Student: How does a nanobody grip a site where tyrosines, prolines and aliphatic side chains lie among polar and charged groups? It has to cover greasy surface while still satisfying hydrogen bonds. The target is the thiamine biosynthesis protein ThiS from Bacillota.

Target sequence: MKVQVYPPPFAKLKDLDEDGMLILEAGATLYTVYRRLWIPLALQPLVICNVNYERVKMKTRLRDGDIISFILPLAGG

Starting nanobody: QLQLVESGGGLVQAGGSMRLSCAASRNIADLNVGWHRQAPGKQRELVAKILRTRASYADSVKGRFTISRDNTKNTVYLQMNSLKVEDTAVYYCAAIDPYRYATYWGQGTQVTVSS

Co-folded model of the target and the binder:
Amino acid sequence: MKVQVYPPPFAKLKDLDEDGMLILEAGATLYTVYRRLWIPLALQPLVICNVNYERVKMKTRLRDGDIISFILPLAGG
Amino acid sequence: QLQLVESGGGLVQAGGSMRLSCAASRNIADLNVGWHRQAPGKQRELVAKILRTRASYADSVKGRFTISRDNTKNTVYLQMNSLKVEDTAVYYCAAIDPYRYATYWGQGTQVTVSS
């Protein structure tokens, strides 16, 4: 399955294609996205992660076409 | 900061059509924009989204709703055809700004479909 990812600034982007798409295995969760982006554990409290515009739990299973966006509440605007 | 203002809602008979507008306070041409709805007692759901020229829809509205954009007016539209009573909800426009790491929501517009 493919999901659209809007990564945080400190993510590793090697697994994203040029359109920001990430290929995941069936049964992947939001936790899987954090691992694929190599988001350091120490930096995880700085972000909120939304699936389809809504905050969800890390165990949430992802579906094809989902939008994963990272929000930095203290980045301004 | 991004302000979004929905308009075009109101009362419509089942089987009718209605067009919603989402006017943005600045350029949104490169942003993922979604139309969402929340019916009484239900969770808010994404019904249509557009990124550049690519649009997608929830199964419940496919073939009846069309999302589009006019970048010269910083506006995104939702054309709703063949409306059903089940489409009654407050409709919200939202945008993801990846440059600011933020999501912005409008205040909503009521759509009421009567039988």

Tutor: The structures and outcomes here are computed predictions, plausible but not verified by measurement. Numbering runs sequentially along each chain and follows no antibody scheme.

Student: The starting nanobody is the current lead. In the model, does its CDR2 edit L51->H tighten or loosen the complex?

Tutor: It loosens the modelled complex. Leucine only grazes target Q4 and Y6, while histidine rests against Y6 and hydrogen bonds to it. The added contact does not explain the loss, though shielding a polar ring from water may carry a cost.

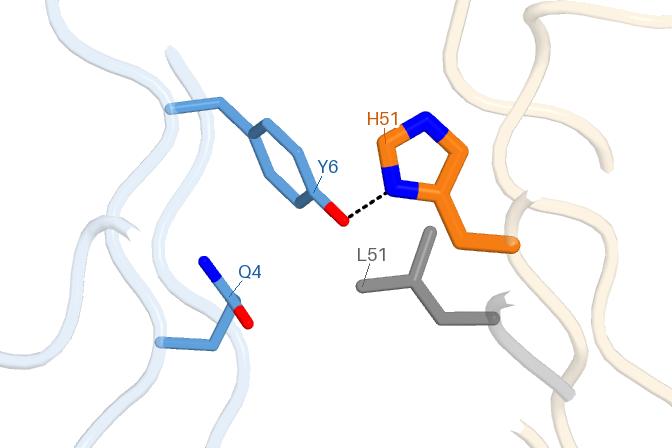
L51->H beside target Q4 and Y6, with the old side chain gray, the new one orange and target residues blue. These views use one predicted model apiece and draw its polar contacts as dashes; the discussion ignores those that don't recur across predictions.

Student: How would you rate Y101->L in CDR3?

Tutor: Very harmful to predicted binding. The tyrosine lies against target P8, P9 and L72, and its backbone hydrogen bonds to that of L72. With leucine, the model cannot place the residue reliably. Aromatic faces suit proline rings, so a branched side chain may be a poor substitute.

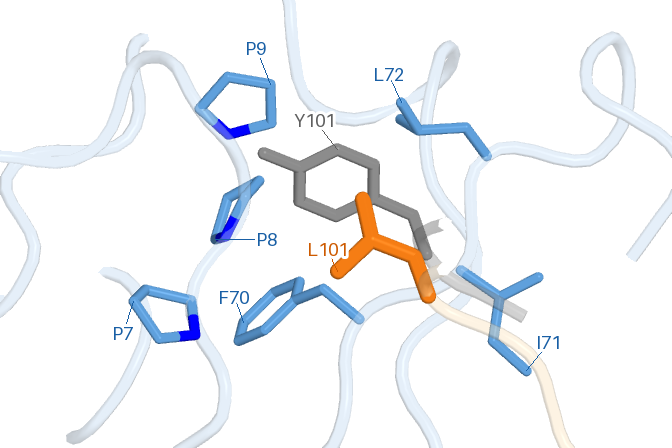
Y101->L with target P7, P8, P9 and F70 to L72.

Student: After Y104->R in CDR3, how well does the nanobody bind?

Tutor: Less well than before, the model predicts. Arginine keeps the hydrogen bond to the backbone of target G77 but loses the ring's packing there. Elsewhere, the backbone bond from binder G34 to target Y53 disappears. Either loss could contribute.

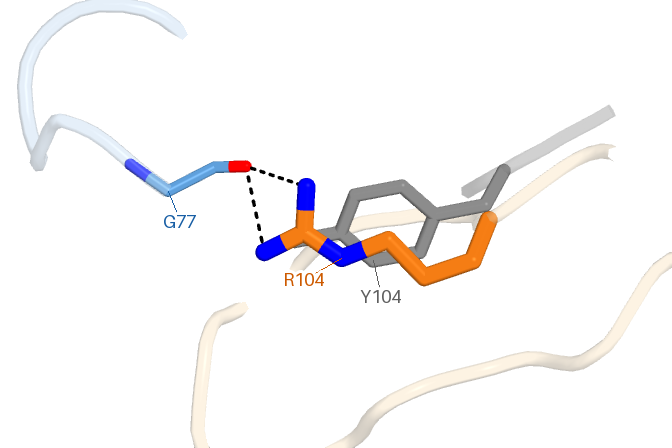
Y104->R beside target G77.

Student: Do I96->W and P98->L, both in CDR3, tighten or loosen the complex?

Tutor: They loosen it greatly in the model. Binder I96 sits against target Y6, Y53 and S69, and P98 against Y6, but neither replacement has a dependable position. Tryptophan may be too bulky, although this candidate cannot separate the edits.

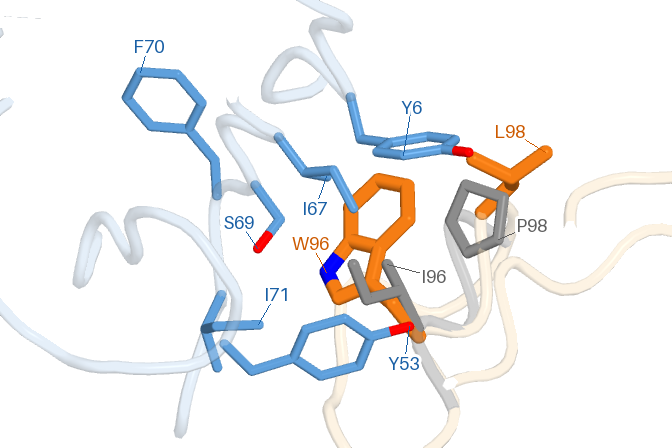
I96->W and P98->L laid onto the earlier design's pose, near target Y6, Y53 and S69.

Student: What is your rating of N32->I in CDR1 together with I96->K?

Tutor: Strongly harmful, by prediction. Binder N32 hydrogen bonds to target Y6 and Y53, the same tyrosines I96 touches, and both new residues have uncertain placements. Isoleucine offers no side-chain hydrogen bonds, while lysine brings charge into a packed spot, so either could be responsible.

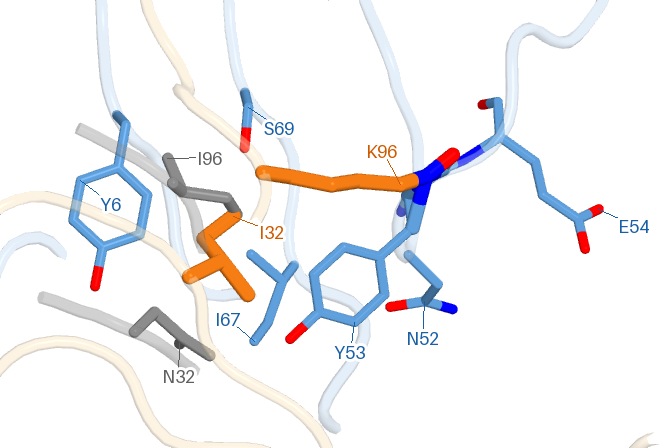
N32->I and I96->K near target Y6, Y53, I67 and S69.

Student: How well does the candidate with A94->S in CDR3 bind?

Tutor: It is expected to bind less well than the current lead. Alanine's methyl group meets target Y53, whereas serine's position is unclear. Perhaps a hydroxyl finds no partner beside that ring to replace water.

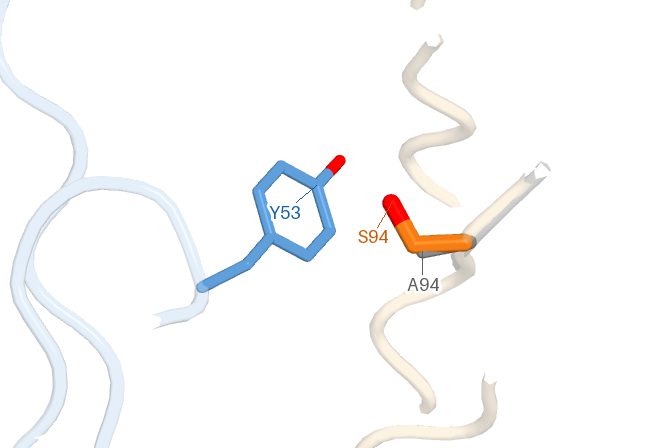
A94->S beside target Y53.

Student: Is the complex tighter or looser with A95->W and T103->W in CDR3?

Tutor: Far looser, as modelled. Binder A95 skims target Y53 and T103 packs against it, but neither tryptophan can be located with confidence. Crowding is a reasonable guess, without singling out either ring.

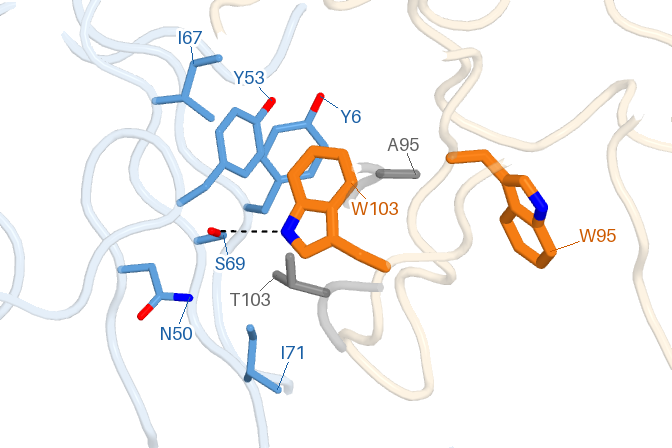
A95->W and T103->W near target Y6, N50, Y53 and I71.

Student: Rate V33->L in CDR1 as a change to binding.

Tutor: Most likely very harmful, according to the model. Valine makes only glancing contact with target Y53, and leucine has no well-defined placement. So faint a contact does not explain so large a loss; the longer side chain might disturb the nanobody's own packing.

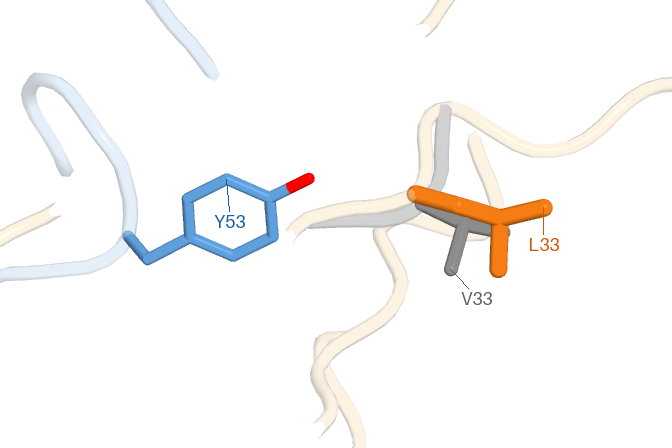
V33->L beside target Y53.

Student: After L51->V with Y101->L, how does binding compare?

Tutor: It is predicted to be much weaker. The light touch of L51 on target Q4 and Y6, and the hold of Y101 on target P8, P9 and L72, give way to uncertain positions. Y101->L already does great damage alone, so this says little about valine.

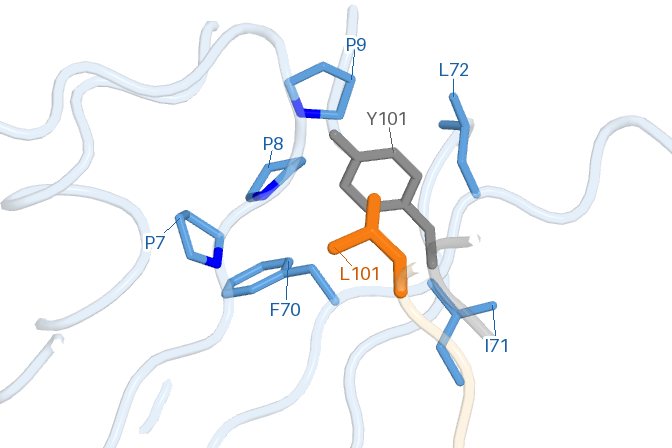
Y101->L with target P8, P9, L72 and their neighbours.

Student: Does pairing L51->H with T103->V tighten or loosen things?

Tutor: It loosens the computed complex sharply, and neither new residue is reliably placed. L51->H alone is less damaging, which suggests that T103->V adds harm in this pairing. Valine resembles threonine in shape, so the hydroxyl may matter where that residue meets target Y53.

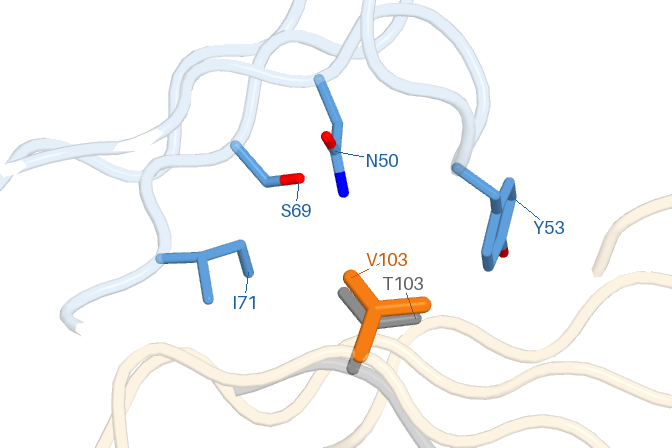
T103->V near target N50, Y53, S69 and I71.

Student: How do you rate A95->V?

Tutor: Beneficial, the model suggests, and this candidate becomes the current lead. Valine still only skims target Y53, and the changes lie elsewhere. The backbone of binder V33 gains a hydrogen bond to Y53, while framework residues L46 and W105 gain packing on target Y53 and E54, respectively. Binder N32 loses its side-chain bond to Y53, and T103 its packing there. Valine may act indirectly, adjusting how its neighbours sit.

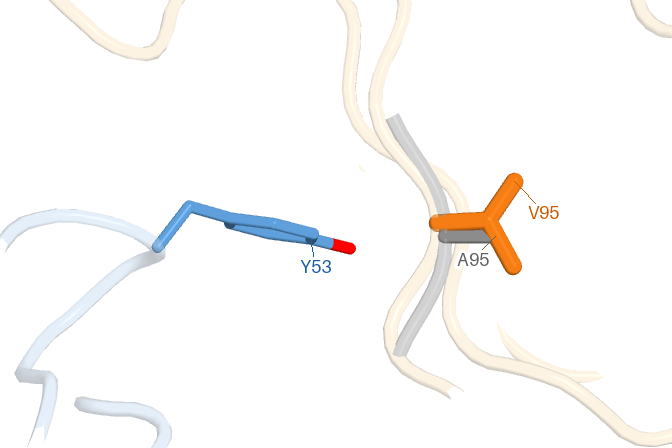
A95->V beside target Y53.

Student: With V95 carried forward, how well does the nanobody bind after T103->Y?

Tutor: Probably far less well, going by the prediction. In the current lead, threonine lightly brushes target N50, Y53, S69 and I71. Tyrosine finds no clear seat, which suggests that light contact need not mean room for a ring.

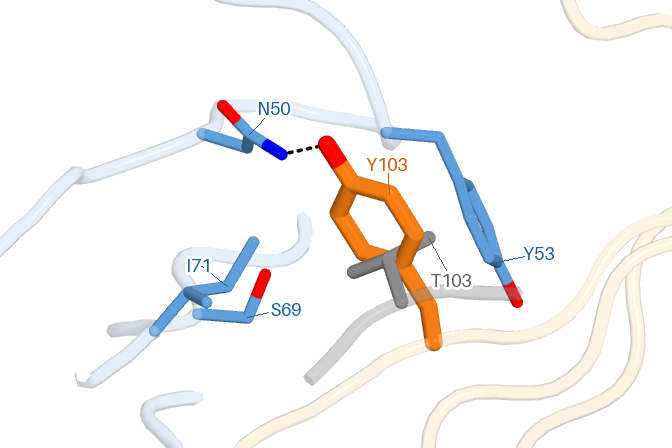
T103->Y near target N50, Y53, S69 and I71.

Student: Does V95->E tighten or loosen the complex?

Tutor: It loosens the modelled complex greatly. Valine's marginal contact with target Y53 gives way to an unresolved placement. If this position supports the loop through nonpolar packing, a carboxylate would suit it poorly. That inference also fits valine's advantage over alanine.

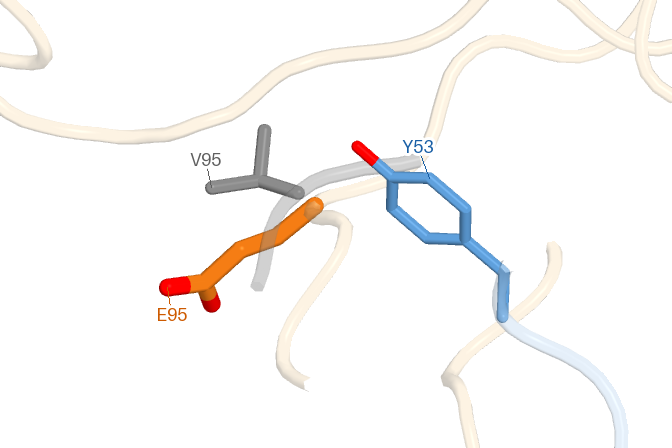
V95->E laid onto the earlier design's pose, beside target Y53.

Student: What rating does I96->D get?

Tutor: Very harmful, as computed. Isoleucine covers target Y6, Y53 and S69, while aspartate has no trustworthy position. A short, charged side chain presumably covers those rings poorly and is costly to take out of water.

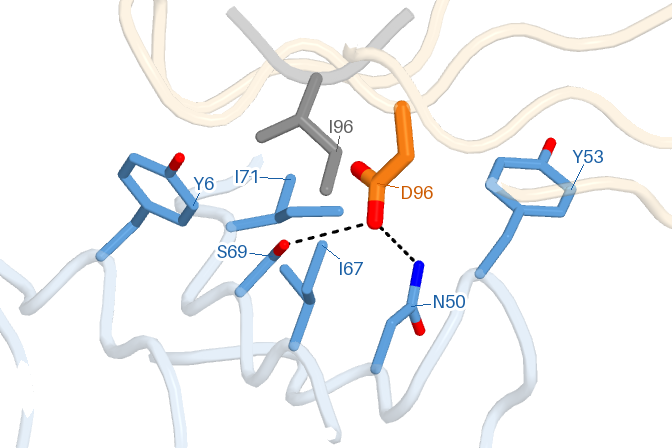
I96->D near target Y6, Y53, S69 and their neighbours.

Student: After P98->H, how well does it bind?

Tutor: Better than before, the model predicts, so H98 joins V95 in the current lead. Histidine leans on target Y6 as proline does, and binder N32 regains its side-chain hydrogen bond to target Y53. An aromatic partner may suit Y6, or removing proline may let the loop settle differently.

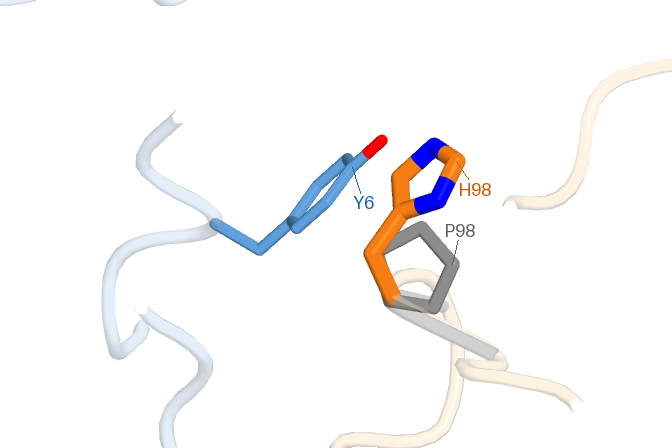
P98->H beside target Y6.

Student: Do N32->H and G34->A, together in CDR1, tighten or loosen the complex?

Tutor: They tighten it in the model, and both enter the current lead. Histidine keeps the side-chain and backbone hydrogen bonds to target Y53 and the packing on Y6. It gives up the bond to Y6 but adds packing against target Y53 and I67. Alanine trades glycine's backbone bond to Y53 for packing on that residue.

Binder T103 also returns to Y53, while the contacts that V33, L46 and W105 gained with A95->V are lost. Closer enclosure of Y53 may explain the gain, but neither edit can take the credit alone.

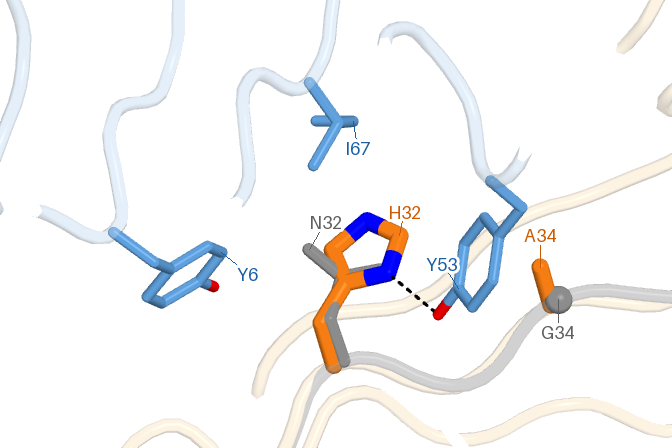
N32->H and G34->A with target Y6, Y53 and I67.

Student: How would you rate R100->H in CDR3?

Tutor: Most likely neutral for predicted binding, so the current lead keeps arginine. It scarcely reaches target G76, and histidine makes no consistent contact with the target. There seems to be little at stake in this swap.

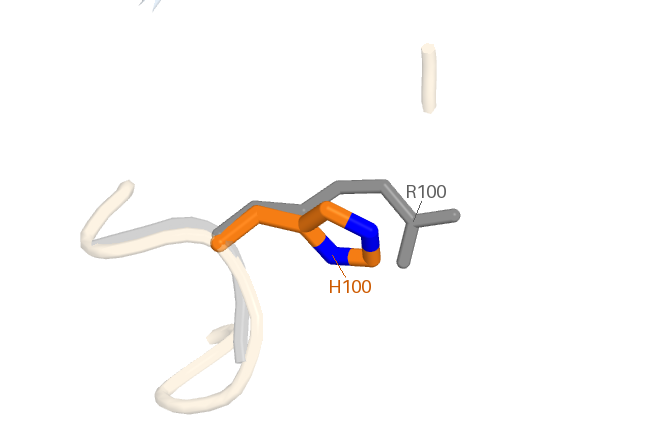
R100->H, with no target residue close enough to be drawn.

Student: How well does the candidate with A94->Y and Y101->A bind?

Tutor: It is expected to bind much less well. Binder A94 touches target Y53, and Y101 now spans target P8, P9, I71 and L72. Neither replacement is placed with any certainty. One edit may overfill a small space while the other strips away a broad contact, but their shares are unknown.

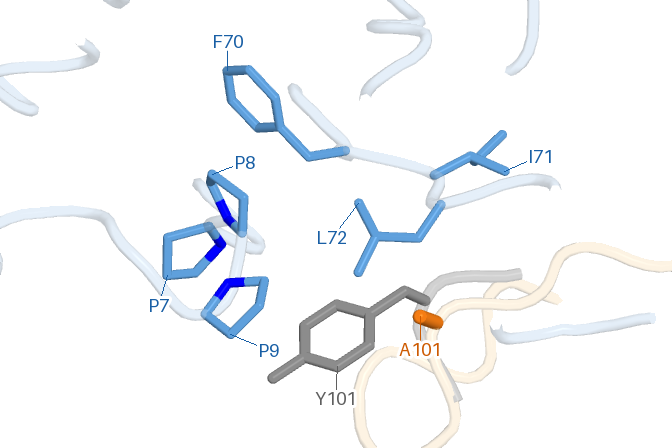
Y101->A laid onto the earlier design's pose, near target P8, P9, I71 and L72.

Student: Does I96->M tighten or loosen the complex?

Tutor: It loosens the predicted complex greatly. Yet methionine keeps the contacts with target Y6, Y53 and S69, reaches I71, and adds a backbone hydrogen bond to Y53. The contacts do not account for the result. Possibly isoleucine's branched, less flexible shape steadies the loop.

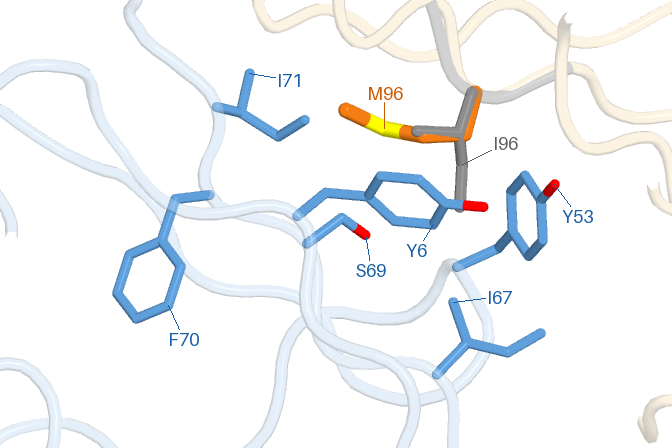
I96->M near target Y6, Y53, S69 and I71.

Student: Which design comes out best overall?

Tutor: The one carrying N32->H, G34->A, A95->V and P98->H. It is predicted to bind far better than the starting nanobody, and its interface is modelled with confidence.

Final sequence: QLQLVESGGGLVQAGGSMRLSCAASRNIADLHVAWHRQAPGKQRELVAKILRTRASYADSVKGRFTISRDNTKNTVYLQMNSLKVEDTAVYYCAVIDHYRYATYWGQGTQVTVSS

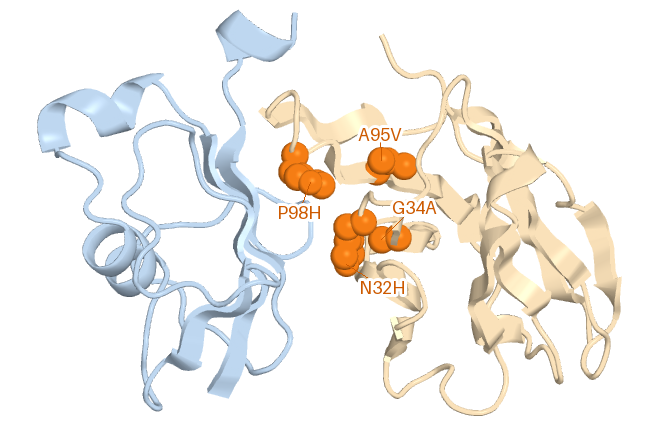
The whole final complex, with the target pale blue, the binder pale orange and side chains that differ from the start as orange spheres.

Student: So what does this target want from a binder?

Tutor: The predictions favor a close fit around target Y53 and Y6. Binder H32, A34, A94, I96 and T103 surround Y53, helped by framework H36 and W105, while H32, I96 and H98 cover Y6. The preferred side chains are histidine at 32 paired with alanine at 34, a small nonpolar group at 94, isoleucine at 96, histidine at 98 and threonine at 103. Valine is favored at 33 and 95, despite little direct contact.

They also favor tyrosine at binder position 101, lying across target P8, P9, I71 and L72. Binder R44 forms a salt bridge with target E54, L46 touches target N52, and K49 meets target I67 and the backbone of G65, although no edit tests those positions.

The predictions argue against negative charge at 95 or 96, a large ring at 103, and replacing the tyrosines at 101 and 104 with leucine and arginine. Even mild-looking edits such as V33->L and I96->M fare badly, and added contacts alone do not ensure better predicted binding.